Designing a minibinder for a bacterial VOC domain

How does a small protein hold a surface that is both oily and acidic? The target, a bacterial VOC domain-containing protein, offers aromatic rings and prolines interspersed with carboxylates. A binder must cover the nonpolar groups without leaving the charged ones stripped of water and unpartnered.

The target sequence is: MNGQVTYFELPSTDIDATQQFWGSLFGWKFNEGNFPGYSMIQGSEPMGGSPHDDATRHPRIYFAVDDIAAAVSRVRELGGTAEDPVTIPSGLFAHCKDDQGVEFSLSQQA

The starting design, a 78-residue minibinder, is: GNEIEFSDGSEVTITKEELEEILEKLKKLTTAPSMNRRIERLLENDDDDFEKGIDFIQFLLRRQGAKLVEEIVKEVLQ

Predicted starting complex, target first:
């Protein structure tokens, strides 16, 4: 089971303001990809994204796992919560909370 | 409302069943897990979530790259 941070998101309610703030701070660029309403972040390491029109006010953090089904079971065993993994073109993902309600996500590369 | 506006100003009326089909197709195409989760929540809907789904589609149609979404809406409405 891995545990490296492999991706992050910075939710945005005003993508121009988001681009100005983070571009001024770190020189990052925000580019809307093929799917509308989401910008990819260039210049960060690891890669990140910025969902538009998203009222969440904290970053989302994605931890890599080698076996997402096993990891989801382990999260639940440890007293956390986990949604069932979903498959999208970029891989498998599961939204979780630890046993105190701290939100995080698991990712398994496709 | 149950209407959406395309980039050329034309409007169409969307039924609940058509909205669900549009959302299912979009869910399969997103590469962003947060967008996938947002669409899943709209699909778990009750009657109040119909307008939220319409608003979400309208939001996407107003973004750069909206052609993908326009194509999907038109495909479902055929």

All structures and changes in binding here come from computation, and none has been checked by experiment. Each step edits the working design, meaning the best binder so far, and is compared with it.

Step 1. What does R38I/R63W do, replacing arginines in the binder's second helix and the loop after its third?

Prediction: affinity falls sharply, and the variant cannot be placed reliably on the target. Binder R38 forms a salt bridge and a backbone hydrogen bond with target D53, while binder R63 lies against target P36 and G37. Isoleucine can make neither polar bond, though the bulky tryptophan may share the blame. Both arginines stay.

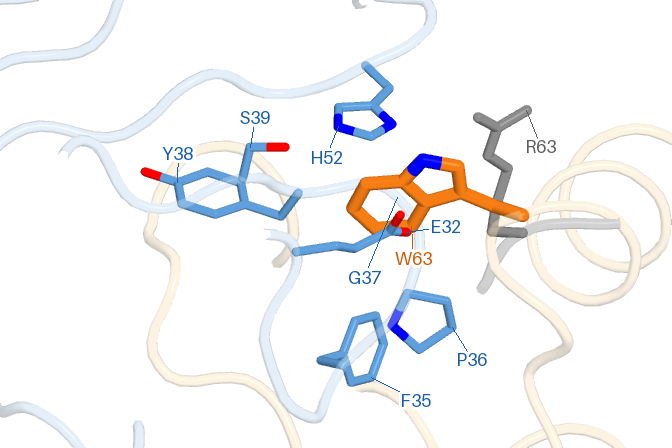
R63W, laid onto the earlier pose near target P36, G37 and H52, with the old side chain gray, the new one orange and target residues blue. Only one of the repeated predictions is pictured each time, with dashes for its possible hydrogen bonds; the text counts only contacts that most of the models share.

Step 2. How about M35I/G65K, in the second helix and that same loop?

Prediction: the pair is tolerated, with no clear change in affinity. Isoleucine keeps methionine's contact with target F35 and trades target G37 for Y38. Lysine hydrogen-bonds to the backbone of target E32, where glycine offered only glancing contacts nearby. Neither edit is adopted.

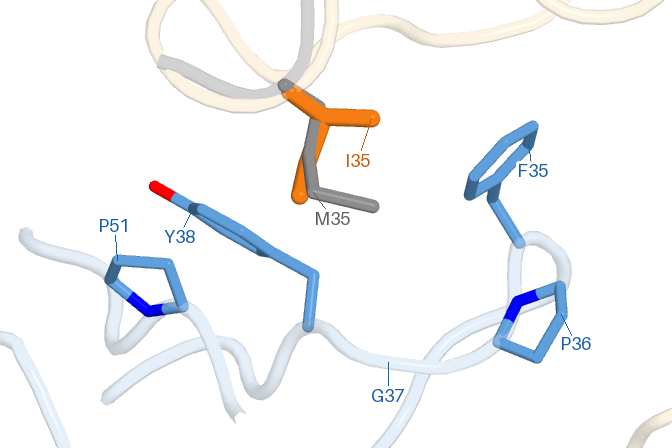
M35I with target F35, G37 and Y38.

Step 3. Does Q64V, next door in the loop, matter?

Prediction: affinity is essentially unchanged. Glutamine and valine both only graze target E32 and P36, which probably explains the indifference, although binder L60 picks up a contact with target F35. Q64 stays.

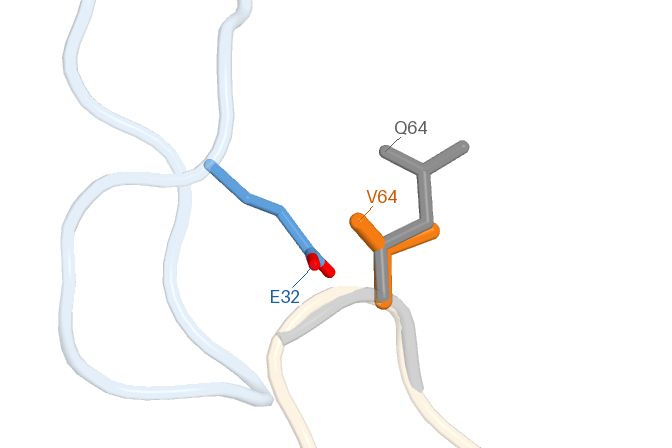
Q64V beside target E32.

Step 4. What follows from F59E/L60F in the third helix?

Prediction: the pair is severely damaging, leaving no trustworthy bound arrangement. Binder F59 rests against target G37, H52 and D53, and binder L60 against target P36. Glutamate would replace a ring with a negative charge near D53, a plausible cost that cannot be separated from enlarging L60. Both edits are dropped.

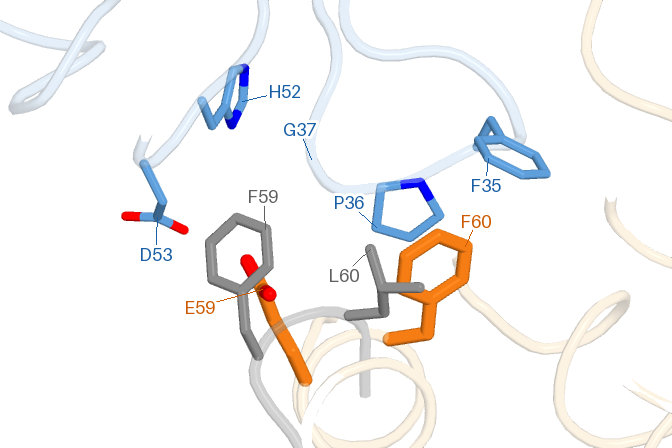
F59E/L60F with target F35, P36, G37, H52 and D53.

Step 5. And L26K, in the first helix?

Prediction: this is expected to be a much weaker binder, and its position on the target is uncertain. Binder L26 helps cover the ring of target F35. A charged lysine probably pays heavily for leaving water to occupy such a nonpolar spot. The leucine remains.

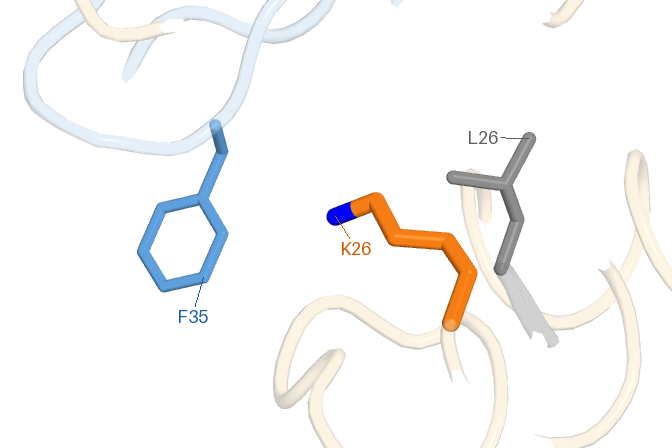
L26K beside target F35.

Step 6. What comes of T31D/L68I, in the loop after the first helix and in the fourth helix?

Prediction: affinity rises. Binder T31 touches target P89 and makes a backbone hydrogen bond to target S90. Aspartate keeps the P89 contact and hydrogen-bonds to both the backbone and side chain of S90, as suits a carboxylate facing a serine. Binder residue 68 stays peripheral, while binder M35 gains target Y38, and binder N36 and R37 gain target F93. The aspartate looks the likelier cause, but it is not tested alone. Both edits enter the working design.

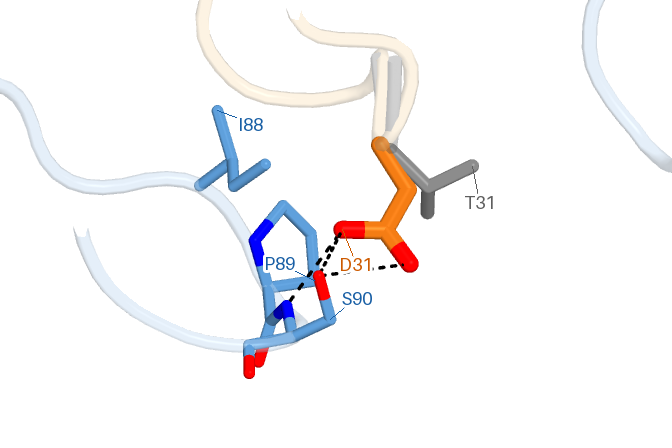
T31D with target I88, P89 and S90.

Step 7. How does P33S/L60I fare, in the second and third helices?

Prediction: affinity decreases. Binder P33 nestles among target Y62, I88 and F93. Serine hydrogen-bonds to Y62 and keeps F93 but loses I88. Binder residue 60, by now touching target F35 and P36, retains only P36 as isoleucine. The new bond apparently cannot repay the lost nonpolar contact, and the pair is set aside.

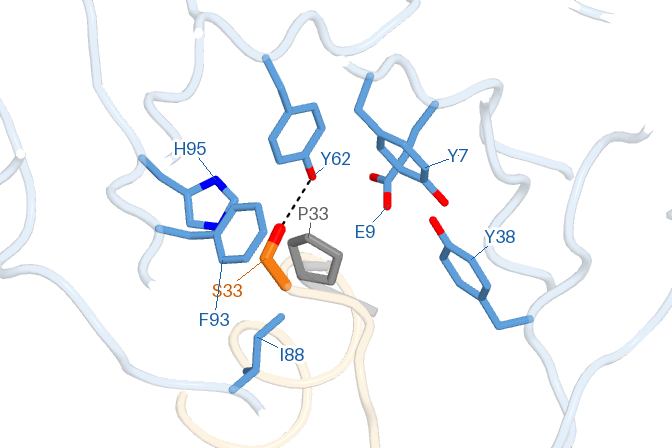
P33S among target Y7, E9, Y62, I88 and F93.

Step 8. What about P33L/S34R, at the start of the second helix?

Prediction: the pair is expected to hurt badly, and no dependable complex emerges. Binder P33 sits against target rings, and binder S34 hydrogen-bonds to target E9. Arginine might seem a natural partner for glutamate, but both replacements are larger and may not fit. Neither is kept.

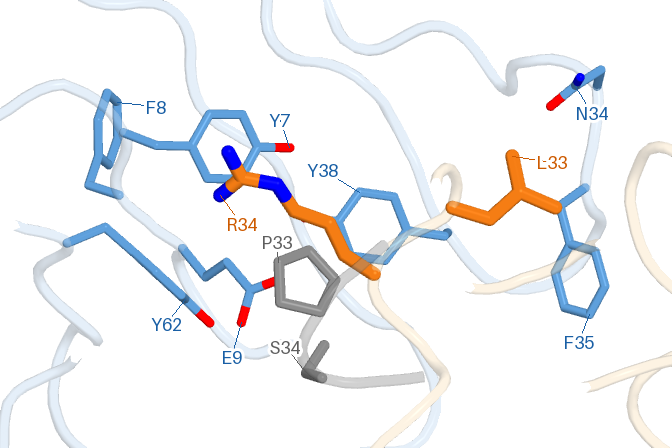
P33L/S34R, laid onto the earlier pose near target Y7, E9, Y38 and Y62.

Step 9. What happens when R63E reverses a charge in the loop after the third helix?

Prediction: the edit is advantageous. In the working design, arginine touches only target P36. Glutamate also reaches target G37 and H52 and hydrogen-bonds to the histidine. A carboxylate is a good acceptor for an imidazole, so this local pairing probably counts for more than the site's overall acidity. R63E is carried forward.

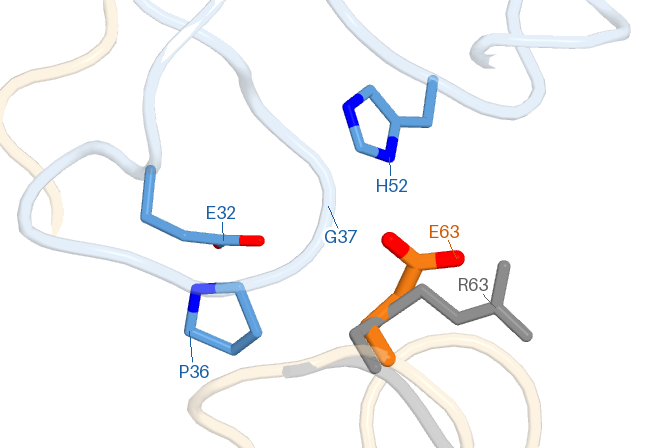
R63E with target P36, G37 and H52.

Step 10. What if D31M/E63I makes both of these loop positions nonpolar?

Prediction: affinity falls steeply, with no credible placement of the binder. Neither new side chain can reproduce the hydrogen bonds from binder D31 to target S90 or from binder E63 to target H52. Their individual costs are unknown, and both acids stay.

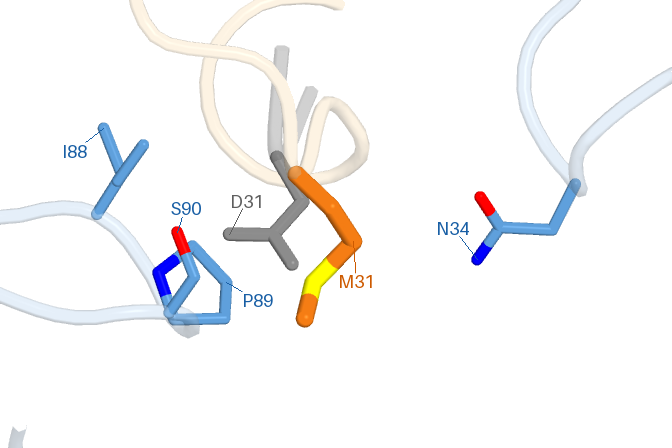
D31M near target I88, P89 and S90.

Step 11. How does V69M behave in the fourth helix?

Prediction: it is strongly damaging. Valine sits against target P36, whereas the longer methionine only brushes it. A compact, branched side chain seems to fit better, though this small contact change hardly explains so large a loss. V69 is retained.

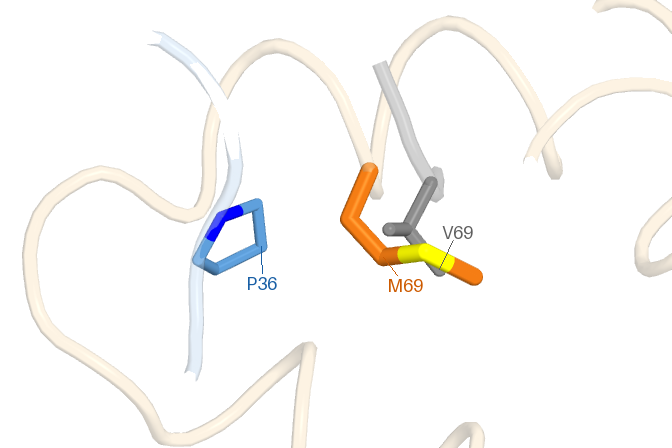
V69M beside target P36.

Step 12. What does R37Y/I39M do in the second helix?

Prediction: affinity increases. Binder R37 has a salt bridge with target E83 and touches target H95. Tyrosine hydrogen-bonds to E83 instead and lies against E83, F93 and H95, so it can serve an acid and neighboring rings together. Methionine makes real contact with target F35, which isoleucine only skims. Binder P33 also gains target E9, and binder M35 gains target G37. Either edit could account for the gain, and both join the working design.

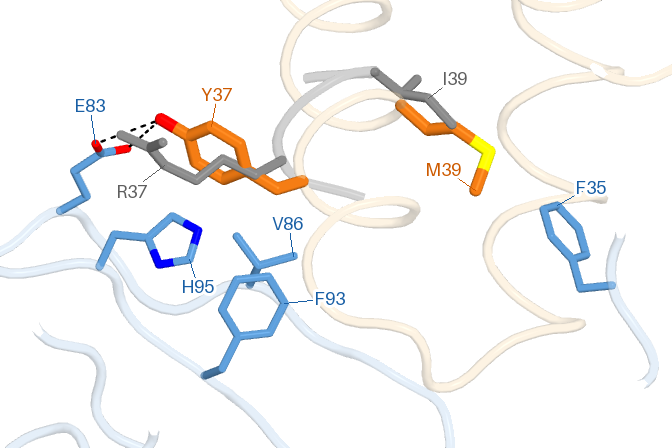
R37Y/I39M with target F35, E83, F93 and H95.

Step 13. And Y37N, at one of those positions?

Prediction: a weaker binder is expected. Asparagine still touches target F93 and H95 but loses E83, and binder P33 loses target E9. Tyrosine's reach therefore seems to matter, beyond simply being polar. Y37 stays.

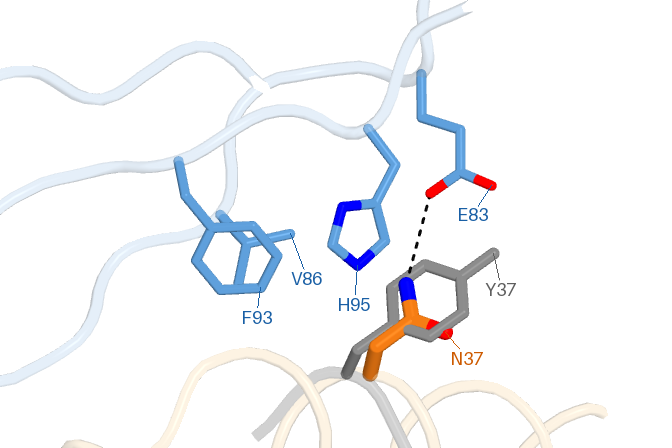
Y37N with target E83, F93 and H95.

Step 14. What is the effect of N36W, one residue earlier?

Prediction: it is expected to hurt. Asparagine touches target I88, and tryptophan adds target V86 and F93. However, binder P33 loses target Y7 and E9 while gaining I88. The large ring may shift the helix, buying contact at its neighbor's expense. N36 remains.

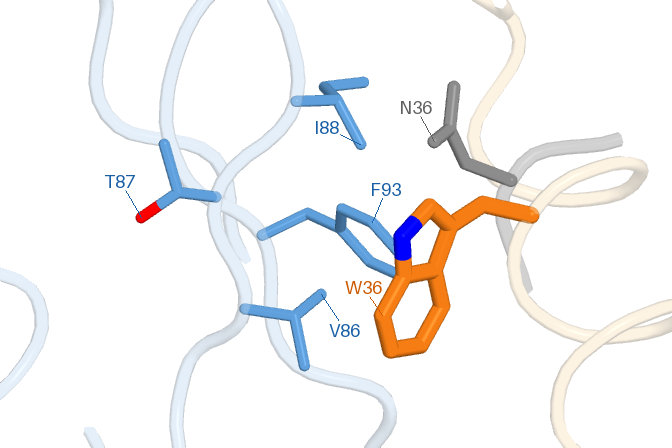
N36W with target V86, I88 and F93.

Step 15. Back in the loop after the third helix, what does E63L/G65N bring?

Prediction: affinity decreases greatly. Leucine keeps target P36 but gives up target G37 and the hydrogen bond to H52. Asparagine presses against target E32 and P36, where glycine makes almost no contact. Either change could be costly, and both are discarded.

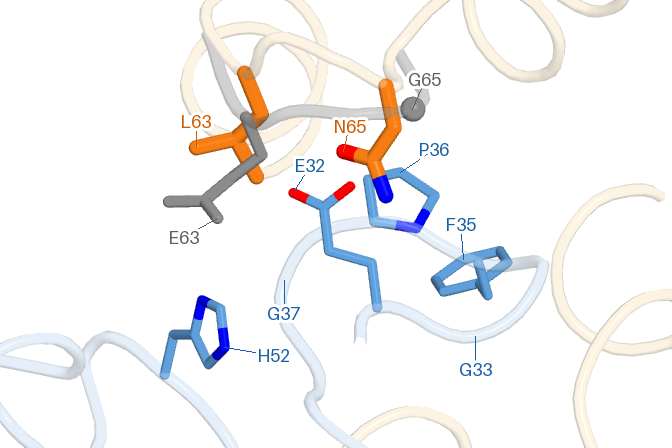
E63L/G65N with target E32, P36, G37 and H52.

Step 16. How about E63S/V69L, in that loop and the fourth helix?

Prediction: a far weaker binder is expected. Serine, probably too short, loses target G37 and H52. Leucine loosens the contact with target P36, as methionine does at position 69. A new hydrogen bond from binder Q64 to target E32 does not compensate, and the working design is unchanged.

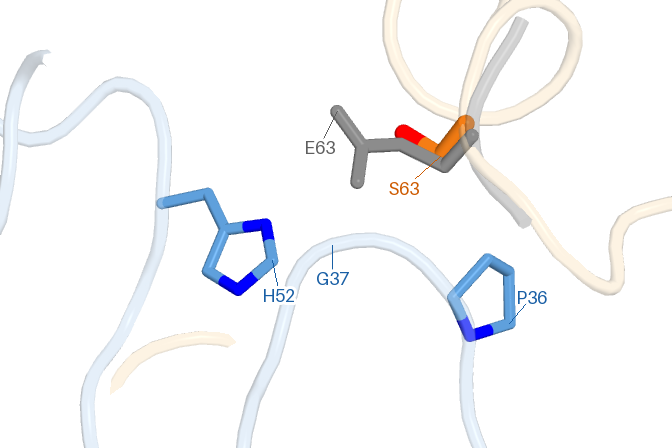
E63S with target P36, G37 and H52.

Step 17. What results from F59Y/G65L, in the third helix and the following loop?

Prediction: affinity drops a long way. Tyrosine hydrogen-bonds to target D53 but loses target G37 and H52. Binder R38 loses its salt bridge with D53, and binder E63 ends up near that like charge. Leucine meanwhile meets target E32 and N34. The hydroxyl may disturb the polar network, but the pair cannot show this. Neither edit survives.

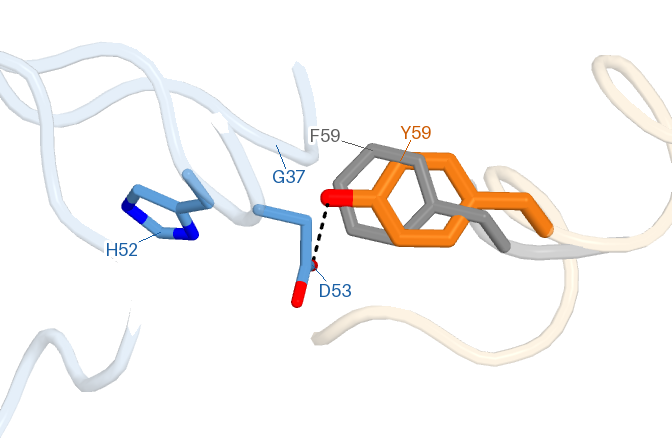
F59Y with target G37, H52 and D53.

Step 18. What does G65L do alone?

Prediction: it is highly damaging, so it could explain the previous loss without F59Y. Leucine contacts target E32, N34, F35 and P36, while binder V69 loses its hold on P36. Size is unlikely to be the whole story, since lysine is tolerated here alongside M35I. A branched side chain may wedge the surfaces apart. G65 stays.

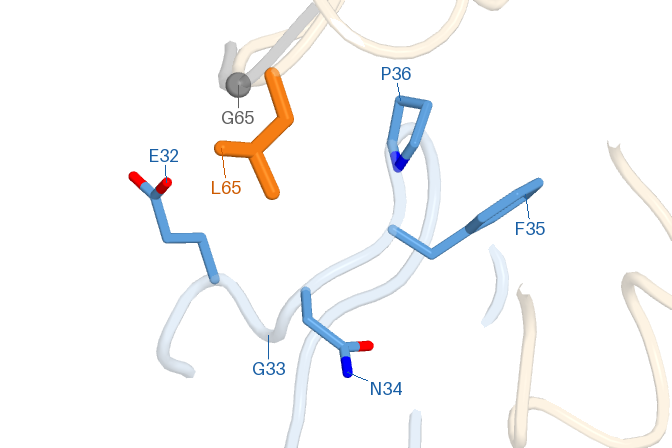
G65L with target E32, N34, F35 and P36.

Step 19. What about T30V, in the loop after the first helix?

Prediction: affinity falls. Valine touches target F35 just as threonine does, but binder L29 loses that ring while binder V69 gains it. The contacts give no clear reason for the decline, and T30 is kept.

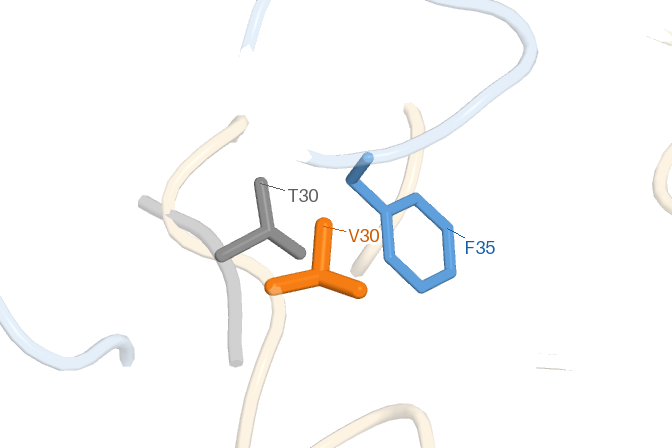
T30V beside target F35.

The best design overall carries T31D/R37Y/I39M/R63E/L68I and is predicted to bind much more strongly than the starting design, with a confidently modelled interface.

Its sequence is: GNEIEFSDGSEVTITKEELEEILEKLKKLTDAPSMNYRMERLLENDDDDFEKGIDFIQFLLREQGAKIVEEIVKEVLQ

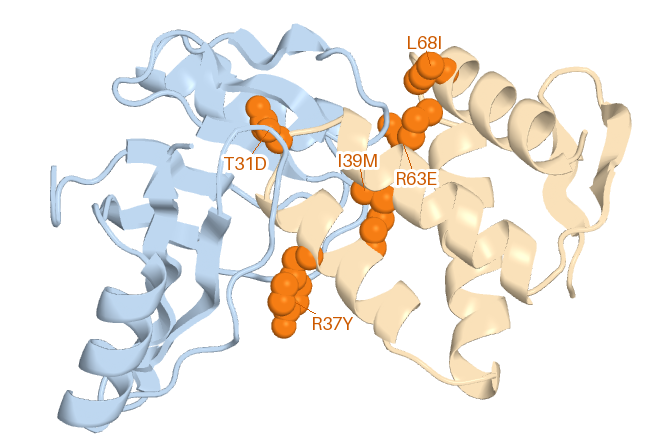
The final complex, with the target pale blue, the binder pale orange and side chains that differ from the start as orange spheres.

So what does this target want? The predictions favor a largely nonpolar cover for target F35 and P36, supplied by binder L26, L29, T30, M35, M39, L60 and a compact V69. They favor small P33 and S34 against target Y62, F93 and E9, and a long, hydrogen-bonding aromatic at binder position 37 to span target E83, F93 and H95.

Around these, the predictions favor specific polar partners: binder D31 for target S90, binder E63 for target H52, and binder R38 for target D53, with binder F59 lying alongside. Of these, only E63 is tested by an isolated edit.

The predictions argue against lysine at binder position 26, valine at 30, tryptophan at 36, a short side chain at 37, leucine at 65 and longer side chains at 69. On this surface, added contact is often not expected to help when it displaces a contact already in place.